The starting design was a 67-residue minibinder that laid two helices across the strands and adjoining loops of its target, the bacterial UPF0235 protein EYO17_02555.

Target sequence: MDKEPGPRANFPIRVQPKSSRDQVVGYRDGVLQLRVTAPPDKGRANASVVSMLAQALGVAKSRVRIVRGQTSRDKLVTVESLSPEEVRGILEAGGG

Starting design: SETESLIPMYKEYIEYVEEEIAENEAIEASGKASEAEKEEAESYRKDSKEQAELFKFFLRKQQKRLQ

Folding the sequences together gives this model.
């Protein structure tokens, strides 16, 4: 019960699998658009999403979780150690 | 292909973050939680509340496009 306290953020994403490259595209209607090279296969696309977001946000992969939409292109992601404002700031600046 | 599919999505995500708000409110009210645990829960609740307001804003925007 010992987890480091800190901020947390939830943000919606939409994933396009089987793309030519992994890319954080940007926000549209409040949803972060992602492209992944992985096929739409259940575990591989999701693993790529987690890895991409962790790298883009500068956090360990263990801090990034898909909490809704595991089998859907529309997903809700939770990240630990970043506030909602920080997530939007990083991803909007980088996606831009 | 875009507007209507986002309405059910935002409703579901609002439910998710509202559950987080309730969970953290319970921790804040707990007689057993430490001061550090209550501070963490307050932080999470504030973050979840901000997220709920953002999702509600986009939900209303999508619904207005249908009018």
């Amino acid at each position: 019960m010992d987890k480091e306290p800190g901020p947390r953020a939830n943000f919606p994403i939409r994933v396009q699998p089987k793309s030519s490259r992994d890319q954080v595209v940007g926000y549209r209607d409040g949803v972060l658009q992602l492209r992944v090279t992985a096929p739409p296969d259940k575990g591989r696309a999701n693993a790529s999403v987690v890895s991409m977001l962790a790298q883009a946000l500068g956090v360990a992969k263990s801090r990034v979780r898909i909490v809704r939409g595991q089998t859907s292109r529309d997903k809700l992601v939770t990240v630990e150690s970043l506030s909602p404002e920080e997530v939007r700031g990083i991803l909007e600046a980088g996606g831009g | 292909s875009e507007t209507e599919s986002l309405i059910p999505m935002y409703k579901e995500y609002i439910e998710y973050v509202e559950e987080e708000i309730a969970e953290n409110e319970a921790i804040e009210a707990s007689g057993k939680a430490s001061e550090a645990e209550k501070e963490e829960a307050e932080s999470y609740r504030k973050d979840s509340k901000e997220q709920a307001e953002l999702f509600k804003f986009f939900l209303r925007k999508q619904q207005k496009r249908l009018q």

All structures were computed, and each mutation's effect was judged from the predicted interface rather than measured.

On the binder's first helix, Y13 and Y16 covered a patch around target L76, while E2, E12 and E20 paired with target R28, R68 and R8, respectively. The second helix ran from E40, beside target P5, to R65, which formed a salt bridge with target D29.

## Candidate 1: Y13K

Y13K, in the first helix, ranked far lower than the starting design. The tyrosine had rested against target P12, K75 and L76 and hydrogen-bonded to the strand backbone. The lysine variant could not be placed reliably, suggesting that a flexible, charged chain was a poor substitute for the ring.

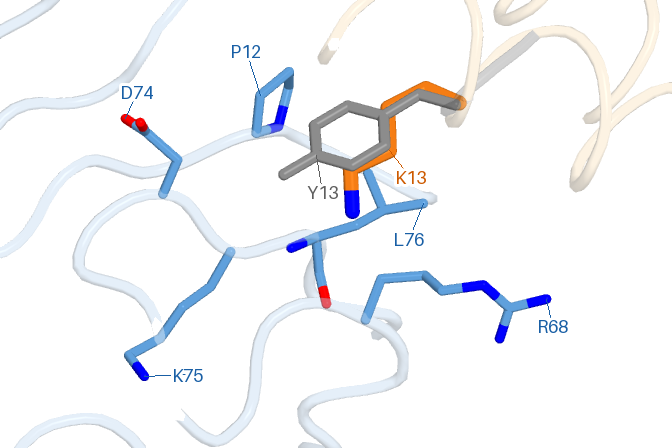
Y13K overlaid on the earlier pose, with the old side chain gray, the new one orange and target residues, including P12, K75 and L76, blue. These views use one predicted model apiece and draw its polar contacts as dashes; some don't hold up in repeat predictions, and the text doesn't count them.

## Candidate 2: E20W

E20W gave a poorer predicted binder than the baseline, still the starting design. This first-helix glutamate had formed a salt bridge with target R8 and a hydrogen bond with N10. Tryptophan may have been too bulky there, but its contacts were unknown because the binder's placement was uncertain.

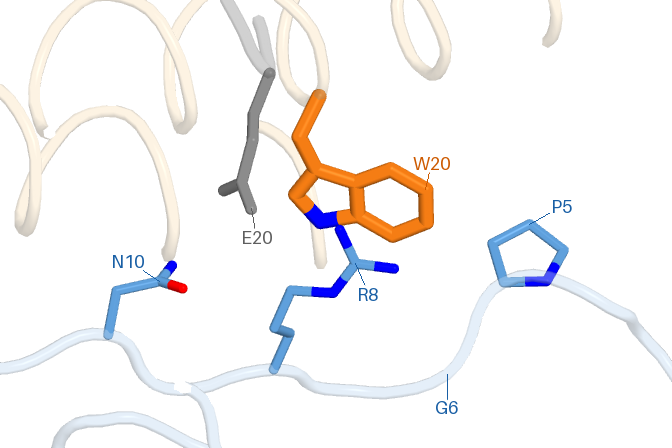
E20W beside target R8 and N10.

## Candidate 3: Y16I and E40M

Together, Y16I and E40M came out far behind in the prediction. Binder Y16 had covered target V67, R68 and L76, and E40 had lain against target P5. No dependable binding mode emerged. Losing the broad aromatic surface was a plausible cause, although the mutations were not separated.

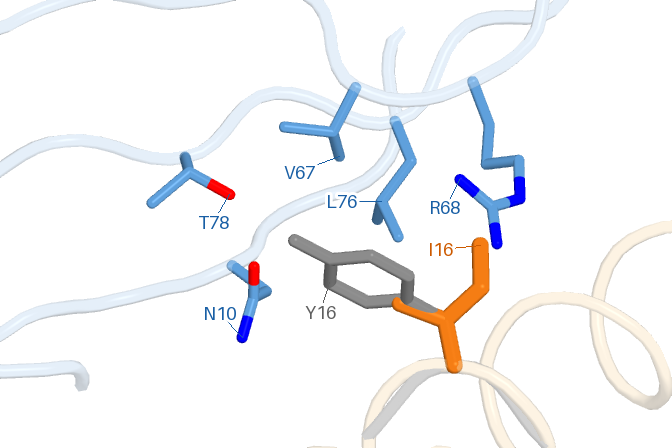
Y16I overlaid on the earlier pose, near target V67, R68 and L76.

## Candidate 4: E40R

E40R, in the second helix, ranked far higher and became the baseline. Glutamate had rested on target P5, whereas arginine only grazed it, so direct contacts did not explain the gain. Removing a negative charge near the target's acidic E4 and E80 may have relieved repulsion.

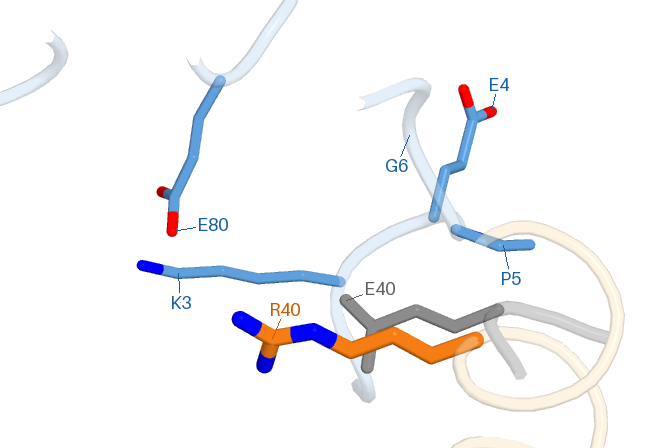
E40R near target E4, P5 and E80.

## Candidate 5: Y10K and N24Y

The first-helix pair Y10K and N24Y was predicted to be harmful. Binder position 10 traded a hydrogen bond to the target D29 backbone for packing and a salt bridge with that residue. Binder Y24 lay against target R8 and hydrogen-bonded to it, where asparagine had scarcely reached. However, the binder shifted, and its Y13 lost a hydrogen bond to the target K75 backbone. The new contacts may have come at the expense of the overall fit.

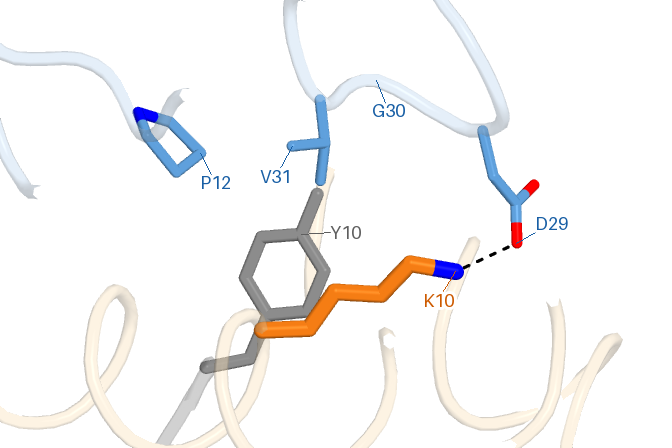
Y10K beside target P12, D29 and V31.

## Candidate 6: Y44L

Y44L produced a far better predicted binder and was carried forward with E40R. The second-helix tyrosine had leaned on target R8, while leucine fitted against both P7 and R8. Binder R40 now settled onto target P5 and hydrogen-bonded to the E4 backbone, and binder E2 gained a salt bridge with target R14. Although some contacts were lost elsewhere, the smaller side chain probably seated the helix better against this loop.

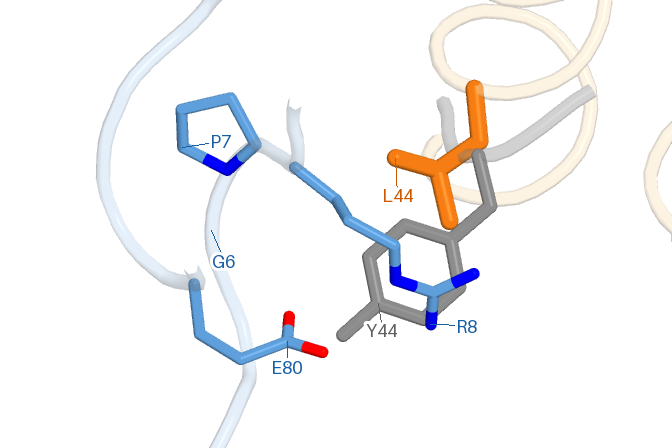
Y44L beside target P7 and R8.

## Candidate 7: Y13F

Y13F ranked worse than the new baseline. Phenylalanine kept the ring against target P12, K75 and L76 and also reached R68, but it lacked the hydroxyl that had bonded to the D74 and K75 backbone. Binder E2 also lost its salt bridges. The site therefore seemed to reward tyrosine's polar tip as well as its ring.

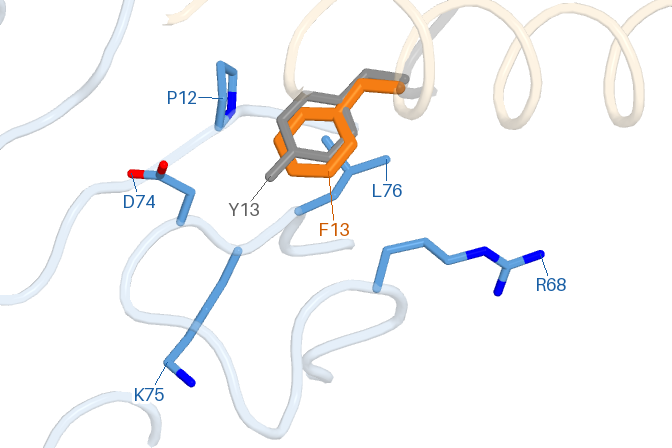
Y13F among target P12, D74, K75 and L76.

## Candidate 8: E2Y and E20L

Combining E2Y and E20L was predicted to be harmless, but brought no advantage and was not kept. At binder position 2, salt bridges with target R14 and R28 gave way to packing against both, plus hydrogen bonds to Q33 and the R28 backbone. Binder L20 gave up glutamate's polar interactions and only brushed target N10. Either both changes were tolerated or one offset the other.

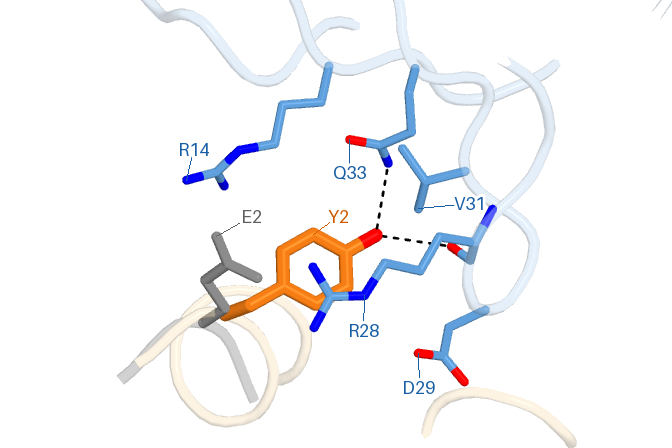
E2Y near target R14, R28 and Q33.

## Candidate 9: L44F

With L44F, the design ranked far lower. Phenylalanine touched target G6 as well as P7 and R8, yet binder R40 lost its hydrogen bonds to the target E4 and G6 backbone. As with the original tyrosine, a ring here appeared to hinder the neighbouring arginine's approach to the loop.

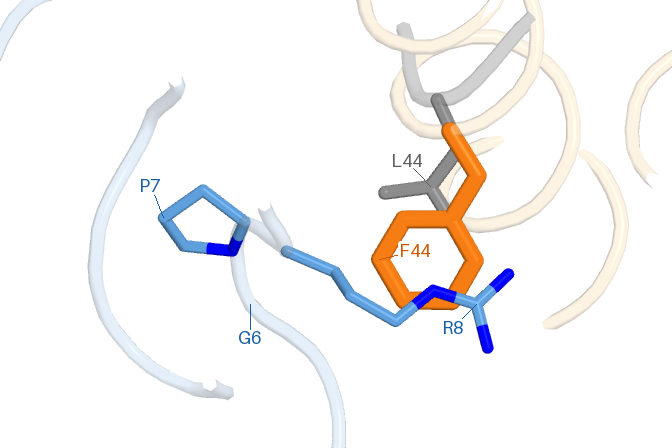
L44F beside target G6, P7 and R8.

## Candidate 10: Y16D and R40L

Y16D with R40L was predicted to be very harmful. Aspartate put a short, charged group where binder Y16 had covered target V67 and L76. Leucine could not reproduce arginine's hydrogen bonds to the target loop or its salt bridge with target E80. The prediction gave no trustworthy placement, and each mutation's share was unresolved.

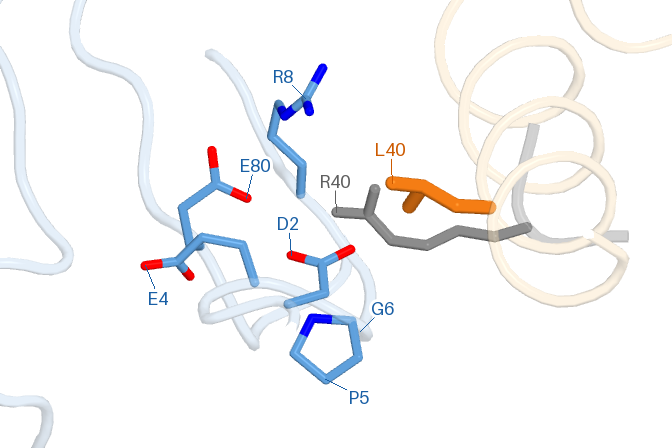
R40L overlaid on the earlier pose, near target E4, G6 and E80.

## Candidate 11: L44W and Q51H

The second-helix mutations L44W and Q51H came out far behind the baseline in the prediction. Tryptophan hydrogen-bonded to the target G6 backbone but gave up leucine's packing against P7. Histidine kept much of glutamine's contact with target N10 and P84. Binder R40 again lost its hydrogen bonds to the loop, consistent with crowding at position 44, though Q51H may have contributed.

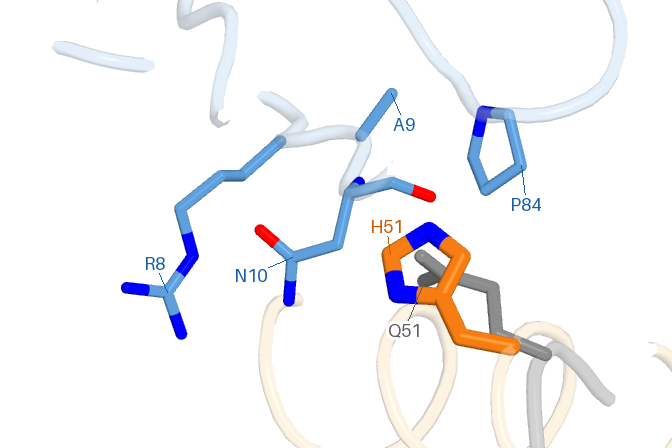
Q51H beside target A9, N10 and P84.

## Candidate 12: R40L

On its own, R40L ranked far worse. Leucine lay against target P5 and G6, but the hydrogen bonds to the E4 and G6 backbone and the salt bridge with E80 were gone. The binder's distant E2 and E12 also lost their salt bridges. Nonpolar contact alone seemed insufficient at this loop.

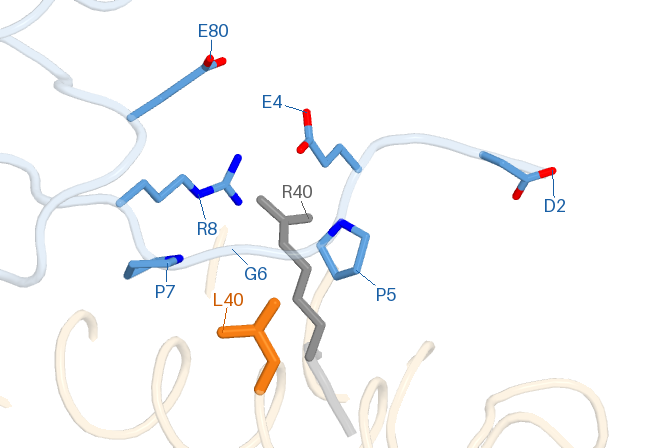
R40L among target P5, G6 and E80.

## Candidate 13: E20I

E20I made a far poorer predicted binder. Isoleucine only skimmed target R8 and N10, where glutamate had formed a salt bridge and a hydrogen bond. That loss probably mattered, but leucine had been tolerated here alongside E2Y. Either Y2 had compensated, or isoleucine's branching near the backbone suited this helical site less well.

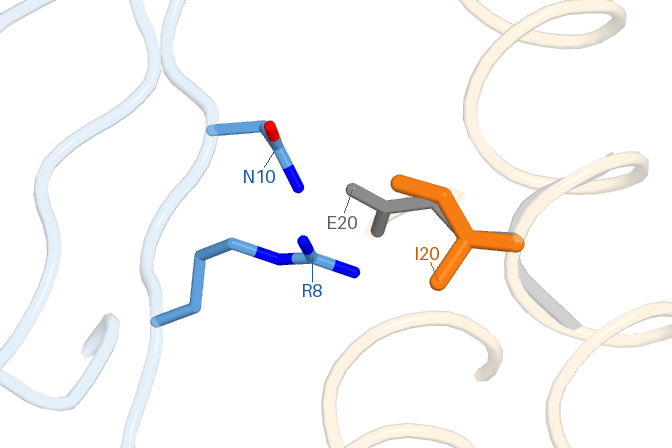
E20I beside target R8 and N10.

## Candidate 14: Q51T and Q62L

Q51T and Q62L, both in the second helix, came out ahead in the prediction and joined the baseline. Threonine surrendered glutamine's hydrogen bonds to target N10 and made only slight contact. Leucine rested against target D29, which binder Q62 had hardly reached, and binder Y10 gained contact with target P12. The added packing may have outweighed the lost bonds, but neither mutation was tested alone.

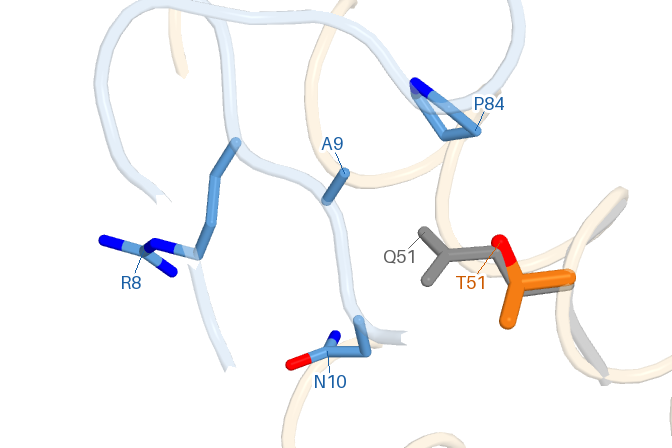
Q51T near target N10 and P84.

## Candidate 15: R40N

R40N ranked about level with the baseline, and arginine was retained. Asparagine kept the hydrogen bond to the target G6 backbone without the P5 packing or E80 salt bridge. Set beside the glutamate and leucine results, this suggested that donating a hydrogen bond mattered more than carrying a positive charge.

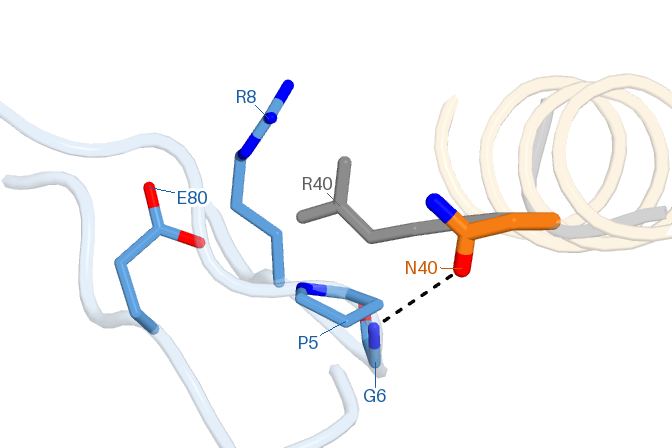
R40N near target P5, G6 and E80.

## Candidate 16: Y10D and Y16Q

The candidate carrying Y10D and Y16Q ranked far lower. Binder Y10 had covered target P12 and V31 and bonded to the D29 backbone, while binder Y16 had lain across target V67, R68 and L76. With smaller polar residues in their place, the binder had no reliable position, probably because the first helix had lost too much packing surface.

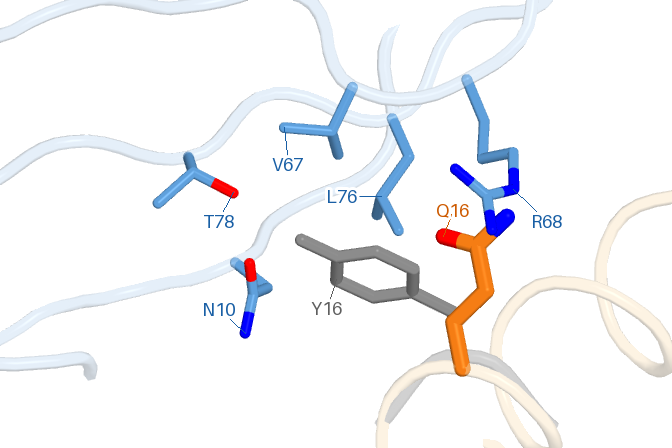
Y16Q overlaid on the earlier pose, near target V67, R68 and L76.

## Candidate 17: L54D

L54D left the ranking essentially unchanged and was not adopted. The second-helix leucine had made only glancing contact with target R88, and aspartate found no consistent partner. Although contacts rearranged elsewhere, this position appeared to be peripheral.

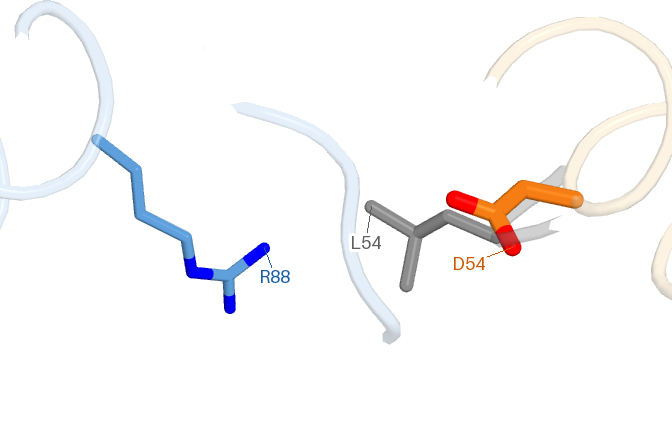
L54D near target R88.

## The final design and what the predictions favored

Candidate 14 was the best design overall, carrying E40R, Y44L, Q51T and Q62L. It ranked far higher than the start, and its interface was predicted with confidence.

Final design: SETESLIPMYKEYIEYVEEEIAENEAIEASGKASEAEKERAESLRKDSKETAELFKFFLRKLQKRLQ

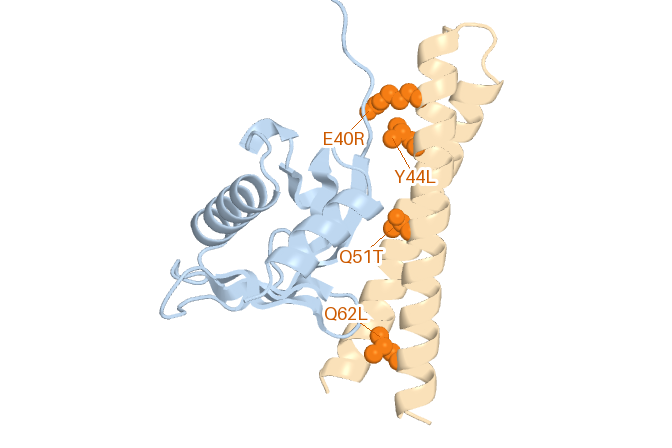
The final complex, with the target pale blue, the binder pale orange and side chains that differ from the start as orange spheres.

On the binder's first helix, the predictions favored tyrosines at 10, 13 and 16, spread over target P12, V31, V67 and L76. The evidence was clearest for Y13, where even removing the hydroxyl was predicted to be harmful; the other tyrosines were changed only in paired mutations. Glutamates at binder positions 2, 12 and 20 complemented the target's arginines, although Y2 with L20 ranked similarly.

On the second helix, the predictions favored a hydrogen-bond donor at 40, arginine or asparagine, for the target's loop backbone, and leucine at 44 against target P7 and R8. Binder T51 and L62 were favored as a pair. The choices to avoid were smaller or charged replacements for the first-helix tyrosines, tryptophan or isoleucine at 20, glutamate or leucine at 40, and aromatic rings at 44.